# Mutations in a nanobody designed against anti-sigma F factor antagonist

The target is the bacterial anti-sigma F factor antagonist.

Target sequence: MQIHYETIGNTLVVKLKGELDHHVAERIRVELDEVISNKRSKNLIFDLKDMNFMDSSGIGVIIGRYKSIQKLGGKVAVVQTSNKVDKIFSLAGLYRIISKYETSEDALKCI

Starting nanobody, numbered sequentially rather than by an antibody scheme: QVQLVESGGGMVQPGGSLRLSCAASGFTGKYITNSWVRRAPGKGPEWVSTIFDDDDVISYADSVKGRFTISRDNAKNTLYLQMNSLKPEDTALYYCARLDEGDDGSLTLHWGQGTQVTVSS

Predicted complex (target, then binder):
């Protein structure tokens, strides 16, 4: 599991590469919270292009960060979701609390 | 074997109320989301409301905000939808959906069979 960060204004772009599962979820939660705090990020974009696998722990990482960012008055977006992830997120209602865009550039224009 | 069973549908007049239930059985793991989805005659599925694993994260479709309330009783493993101020356009087959984690860590979206809600004069 690899994480890459890019700060653009008040927005943190997080690229997740590999598998986000129960084996790594706690470490990833702690790391994300530290980076968000250190960068004073208001908004968050998850780039899921290279996400090969996600389980309930992985979805929980996204929801938990949404909850944290929402308390700061910010927004959370996801970009480049696979067809499988997109269908699950849509049917489960995740897109009612986070926004989907095709690219990070598109998301940055709207949040 | 896991199962979702919806109940509480029926016929009501416009302005009326119904409370839908969805009893979950056979699930041993953690749910991620629990949702109501409806299918009106001749239409595709329309998403209504979701409650996430964290009870203070809830979302509604714009068409039902202020009229419908989603809730869960975790002790009974039962999802509810309180529907007030019902309109003819709320007529649909209402499904319970649950996004859950399997034993192998895979994510599976489970569906019930649906309960019919009919709102007409």
């Amino acid at each position: 599991m690899q994480i890459h960060y890019e700060t653009i204004g008040n927005t943190l772009v997080v690229k997740l590469k590999g598998e986000l599962d129960h084996h790594v979820a706690e470490r990833i939660r702690v790391e994300l919270d530290e980076v968000i705090s250190n960068k004073r990020s208001k908004n968050l974009i998850f780039d899921l292009k290279d996400m090969n696998f996600m389980d309930s722990s992985g979805i929980g990482v996204i929801i938990g960060r949404y909850k944290s960012i929402q308390k700061l008055g910010g927004k959370v977006a996801v970009v480049q979701t696979s067809n499988k992830v997109d269908k699950i997120f849509s049917l489960a209602g995740l897109y009612r609390i986070i926004s989907k865009y095709e690219t990070s550039e598109d998301a940055l224009k709207c949040i | 074997q896991v199962q979702l069973v919806e109940s509480g549908g029926g016929m009501v007049q416009p302005g009326g109320s119904l409370r839908l239930s969805c009893a979950a059985s056979g699930f041993t793991g953690k749910y991620i989301t629990n949702s109501w989805v409806r299918r009106a005659p001749g239409k595709g599925p329309e998403w209504v409301s979701t409650i996430f694993d964290d009870d203070d994260v809830i979302s509604y479709a714009d068409s039902v905000k202020g009229r419908f309330t989603i809730s869960r009783d975790n002790a009974k493993n039962t999802l509810y939808l309180q529907m007030n101020s019902l309109k003819p356009e709320d007529t649909a087959l209402y499904y319970c959906a649950r996004l859950d984690e399997g034993d192998d860590g895979s994510l599976t979206l489970h569906w019930g069979q649906g309960t019919q809600v009919t709102v007409s004069s």

All structures and changes in binding described here are computed predictions, not laboratory measurements.

Trial 1. D54V, in CDR2 of the binder, is predicted to be neutral, so the starting design remains the baseline. The mutation exchanges an acid for a small hydrophobic side chain, but neither version docks reliably, leaving no contacts to compare.

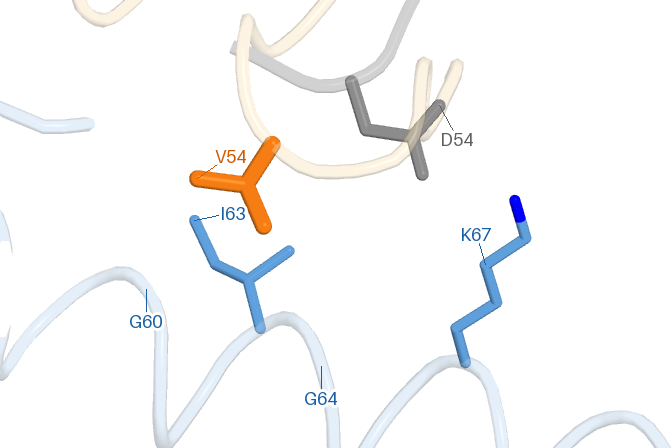
D54V near target G60, I63, G64 and K67, with the old side chain in gray, the new one in orange and target residues in blue. These views use one predicted model apiece and draw its polar contacts as dashes; the description keeps to bonds found in a majority of the models.

Trial 2. S35I, in CDR1, scores about level with the baseline and is not kept. The isoleucine only grazes target L91, which may bury too little hydrophobic surface to matter.

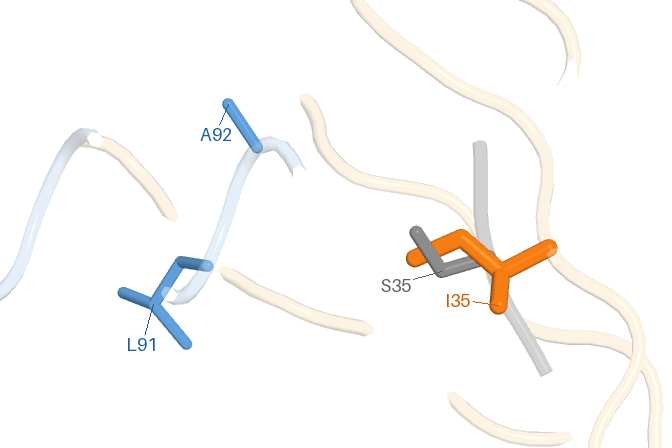
S35I with target L91 and A92.

Trial 3. T33D in CDR1, F52A in CDR2, and E101K and L109V in CDR3 are together predicted to be deleterious. The set adds one charge, reverses another and shrinks two hydrophobic side chains. With no dependable pose before or after, contacts cannot explain the decline.

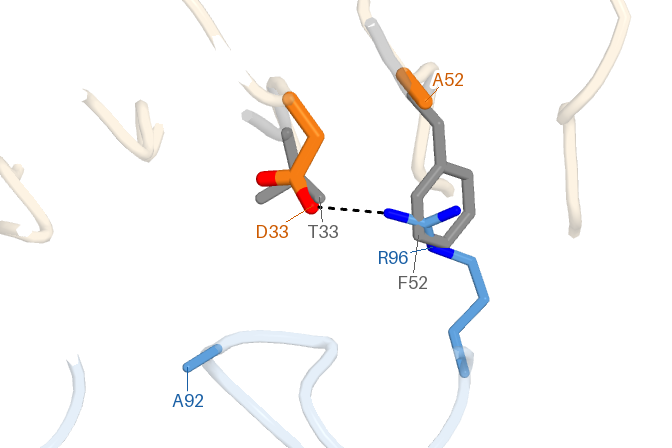
F52A and T33D with target A92 and R96, the old binder superposed on the new pose.

Trial 4. T33I in CDR1, T50Y in CDR2, and L99F and S106N in CDR3 have a negative predicted effect, and the starting design stays in place. All four side chains grow, yet the binder's placement remains uncertain and the loss cannot be traced to any one of them.

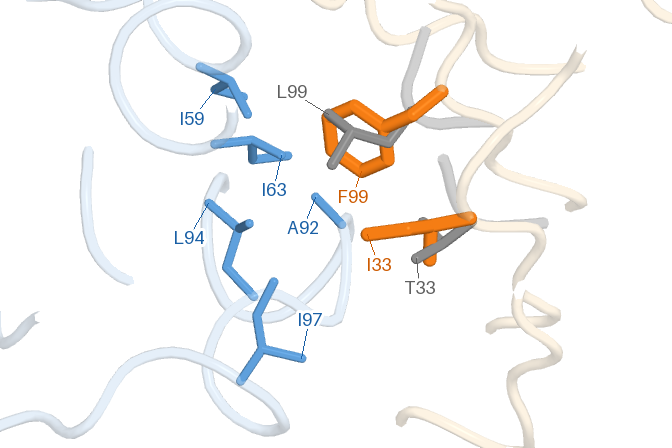
L99F and T33I with target I59, I63, A92, L94 and I97, the old binder superposed on the new pose.

Trial 5. F52W, in CDR2, is expected to enhance affinity and becomes the baseline. The binder now has a defined pose, in which W52 lies against target I63, G93 and I97 and hydrogen-bonds to the backbone of A92. Tryptophan offers a broader ring system than phenylalanine and an NH donor, a combination that probably suits a hydrophobic patch with an exposed backbone carbonyl.

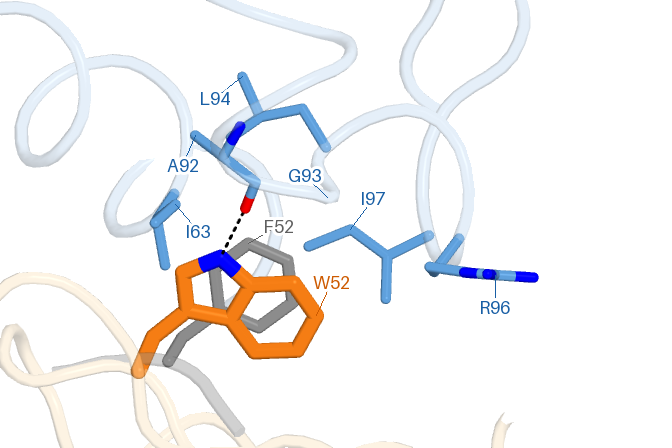
F52W with target I63, A92, G93, L94, R96 and I97.

Trial 6. S59M, in CDR2, scores below the new baseline and is dropped. The serine only brushes target R96 and I97. Methionine rests more fully on I97, but binder L107 loses its contact with target L91, suggesting that extra bulk here disturbs the fit of CDR3.

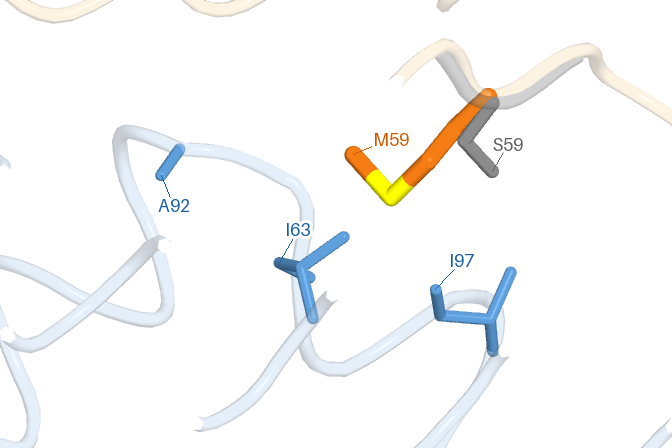
S59M with target I63, A92 and I97, the old binder superposed on the new pose.

Trial 7. D55E in CDR2 and D104S in CDR3 are predicted to be strongly deleterious and are not retained. In the baseline, binder D55 lies against target K67 and hydrogen-bonds to it through its own backbone, while binder D104 has no stable contact. The variant cannot be placed reliably, a loss that the earlier contacts do not explain for such modest substitutions.

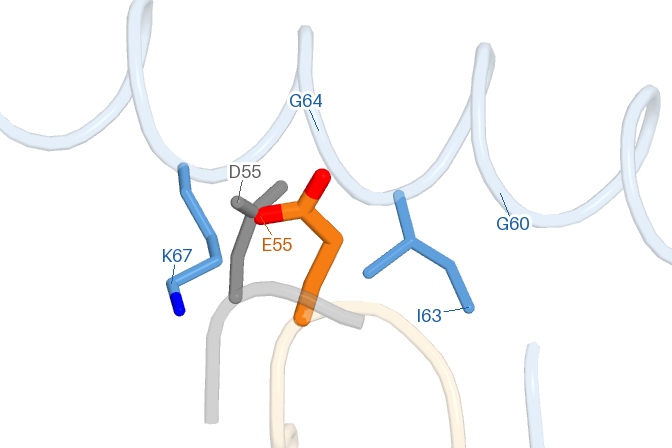
Binder D55E with target G60, I63, G64 and K67.

Trial 8. D53V, D54V and I58T in CDR2, with D104S in CDR3, are predicted to be beneficial, and all four enter the baseline. Binder position 54 gives up a salt bridge with target R29, keeps its contact with G60 and gains I63, while binder W52 adds target R96. The other three positions have no persistent contact before or after. Valine plausibly suits the nonpolar helix surface, although its contribution is not isolated and D54V alone is neutral in the starting design.

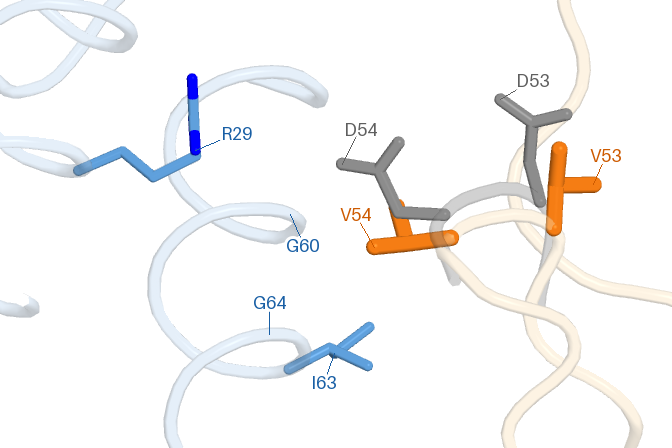
D54V and D53V with target R29, G60, I63 and G64.

Trial 9. D55N in CDR2 and L107K in CDR3 are expected to reduce affinity, so the baseline holds. Binder N55 loses the hydrogen bond to target K67 and only skims that helix. Binder K107 leaves target L91 for I88 and a hydrogen bond to the M54 backbone. Elsewhere, binder T33 and E101 gain contacts, and W52 trades target R96 for L94. The looser hold on K67, or a charge beside hydrophobic residues, may outweigh the gains.

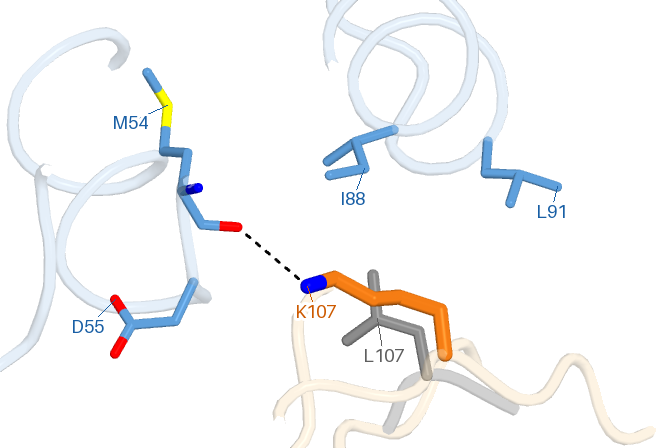
L107K with target M54, D55, I88 and L91.

Trial 10. The CDR2 pair D55G and S59K scores below the baseline and is set aside. Glycine preserves the backbone hydrogen bond to target K67 but has no side chain to rest against it. Binder K59 settles on target R96 and I97, while W52 loses R96. Lost packing, a more flexible loop or a lysine next to an arginine could each contribute.

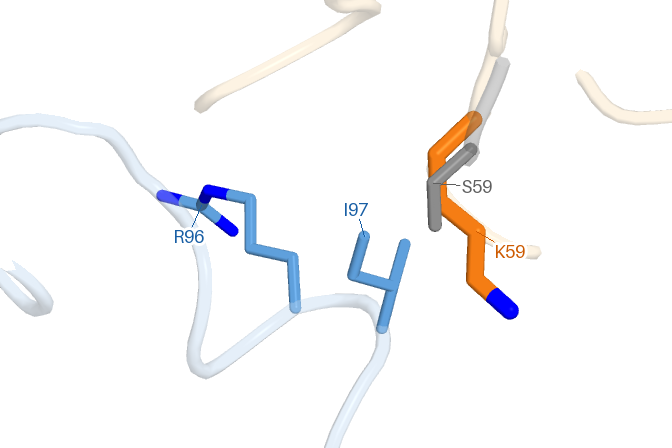
S59K with target R96 and I97.

Trial 11. For W52Y and V54W in CDR2 with E101T and L107W in CDR3, the predicted effect is negative, and none is kept. The pose shifts, and Y52 loses target R96 and bonds to the backbone of G93 instead of A92. Both new tryptophans reach target S56 and I59, whereas T101 forfeits the hydrogen bonds that glutamate makes to the side chain and backbone of S56. Added aromatic surface apparently does not make up for these changes.

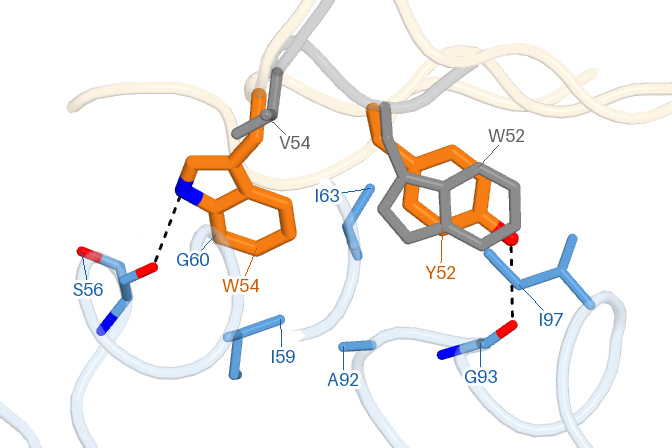
W52Y and V54W with target S56, I59, G60, I63, A92, G93 and I97.

Trial 12. D55W and S59Q in CDR2, with E101N and L107K in CDR3, score far below the baseline and are discarded. The set replaces binder residues that engage target K67, S56 and L91, and no reliable pose remains. Tryptophan may be too large beside the K67 helix, but its effect cannot be separated from the others.

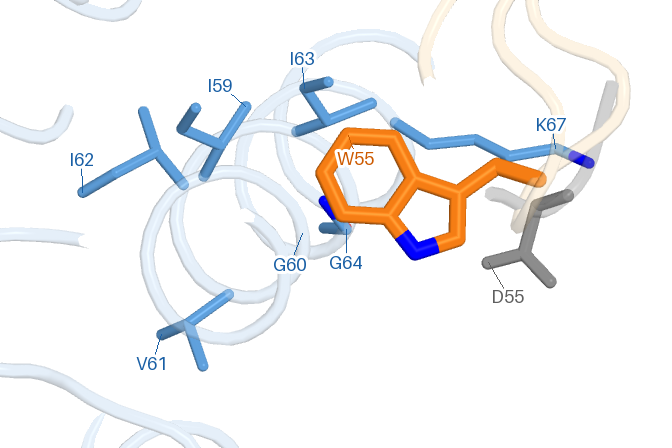
Binder D55W with target I59 to G64 and K67, the variant superposed on the earlier design's pose.

Trial 13. W52L, D55Q and V57Y in CDR2, with L99M in CDR3, are expected to reduce affinity sharply, leaving the baseline unchanged. Before mutation, binder V57 fits against target I63, Y66 and K67, and binder L99 covers L91 and A92. The variant no longer docks convincingly. Leucine lacks both the ring and the NH donor of W52, one plausible cause among four simultaneous changes.

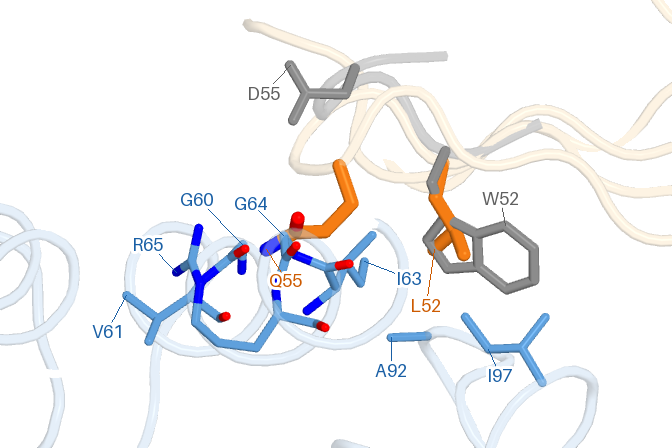
W52L and D55Q with target G60, I63, G64, A92 and I97, the variant superposed on the earlier design's pose.

Trial 14. V57L and S59V in CDR2, with E101Q and L109V in CDR3, are predicted to be deleterious and are not adopted. Binder L57 keeps target I63 and Y66 but loses K67, and Q101 moves from target S56 to the M54 backbone and D55. The new valines at 59 and 109 meet target I97 and L91, respectively, and W52 gains A92 and L94 while losing R96. The extra nonpolar contacts seem not to compensate for those lost with S56, K67 and R96.

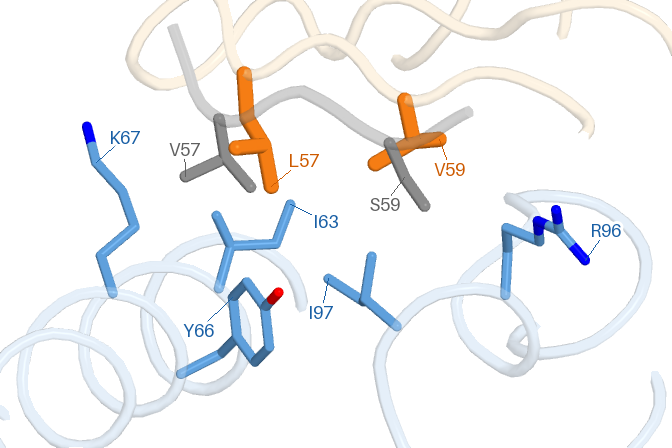
V57L and S59V with target I63, Y66, K67, R96 and I97.

Trial 15. D55E in CDR2 and L107F in CDR3 have a positive predicted effect and form the next baseline. Binder E55 keeps the backbone hydrogen bond to target K67, adds a salt bridge to it and contacts G64, consistent with glutamate's longer reach. F107 spreads across target S56, I59 and I88, while binder L109 takes over L91 and W52 gains L94. Either mutation may drive the gain. D55E also appears in the strongly negative trial 7, so its effect may depend on the surrounding sequence.

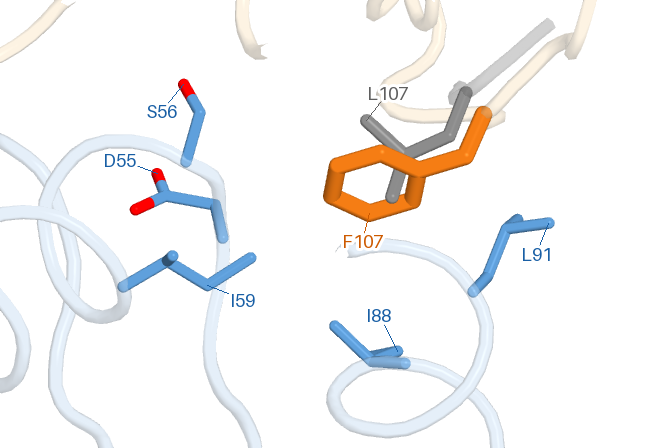
L107F with target D55, S56, I59, I88 and L91.

Trial 16. I32N in CDR1, W52A and S59E in CDR2, and F107W in CDR3 have a large negative predicted effect and are dropped. The pose becomes uncertain. Alanine removes the ring that spans target I63, G93, L94 and I97, a likely cost, although the set also alters binder I32, which rests on target S56, and enlarges the ring beside target I59 and I88.

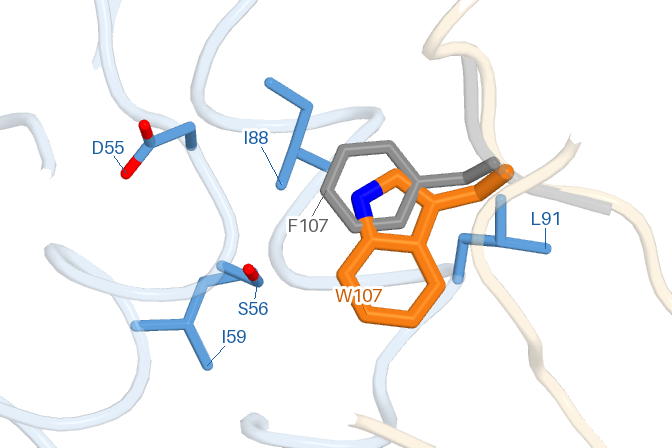
F107W with target D55, S56, I59, I88 and L91, the variant superposed on the earlier design's pose.

Trial 17. Y31N in CDR1 and G105P in CDR3 score above the baseline and are carried forward. Binder position 31 has no lasting contact in either form. Unlike the glycine, P105 sits against target F53 and D55, while F107 releases S56. Proline may help by adding packing surface and stiffening CDR3, though an indirect contribution from Y31N cannot be excluded.

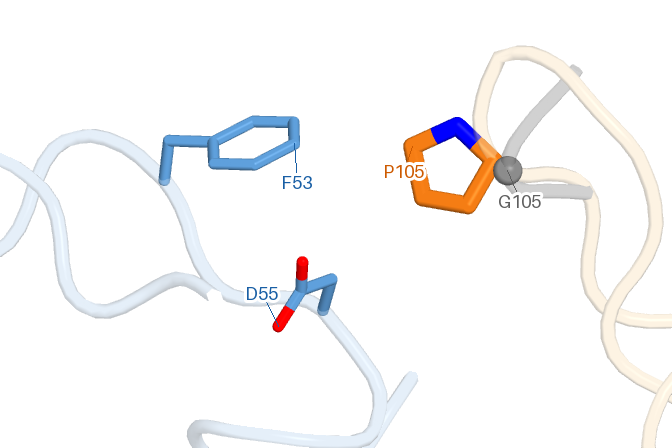
G105P with target F53 and D55.

The design from trial 17 is the best overall. It carries Y31N, F52W, D53V, D54V, D55E, I58T, D104S, G105P and L107F, scores far above the starting nanobody and has a confidently predicted interface.

Final sequence: QVQLVESGGGMVQPGGSLRLSCAASGFTGKNITNSWVRRAPGKGPEWVSTIWVVEDVTSYADSVKGRFTISRDNAKNTLYLQMNSLKPEDTALYYCARLDEGDSPSFTLHWGQGTQVTVSS

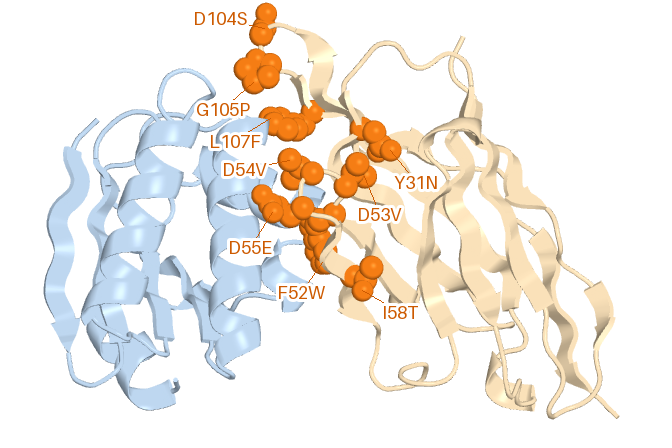
The final complex, with the target in pale blue, the binder in pale orange and side chains that differ from the start as orange spheres.

The predictions favor a largely hydrophobic interface built around tryptophan at binder position 52, the only gain isolated by a single mutation. Its ring covers target I63, G93, L94, R96 and I97 and hydrogen-bonds to the A92 backbone. Compact side chains surround it: binder V57 on target I63, Y66 and K67, binder L99 on L91 and A92, and binder T33 on A92. Framework W47 adds a contact with target R96. In CDR3, the favored combination places phenylalanine at 107 against target I59 and I88, and proline at 105 against target F53 and D55.

The favored polar contacts center on target S56, which hydrogen-bonds to binder K30 and E101, and on target K67, which bonds to the backbone of binder E55. Glutamate at 101 persists despite the like charge of nearby target D55. The E55 salt bridge and the V54 contacts seen earlier are absent from the final model, so they are less certain requirements.

The predictions argue against shrinking binder W52, enlarging S59, removing the acid at 55 or 101, enlarging V57 or placing lysine at 107. Every variant with such a change scores below its baseline, although only S59M is tested alone. New contacts are often not enough when established ones are lost in exchange.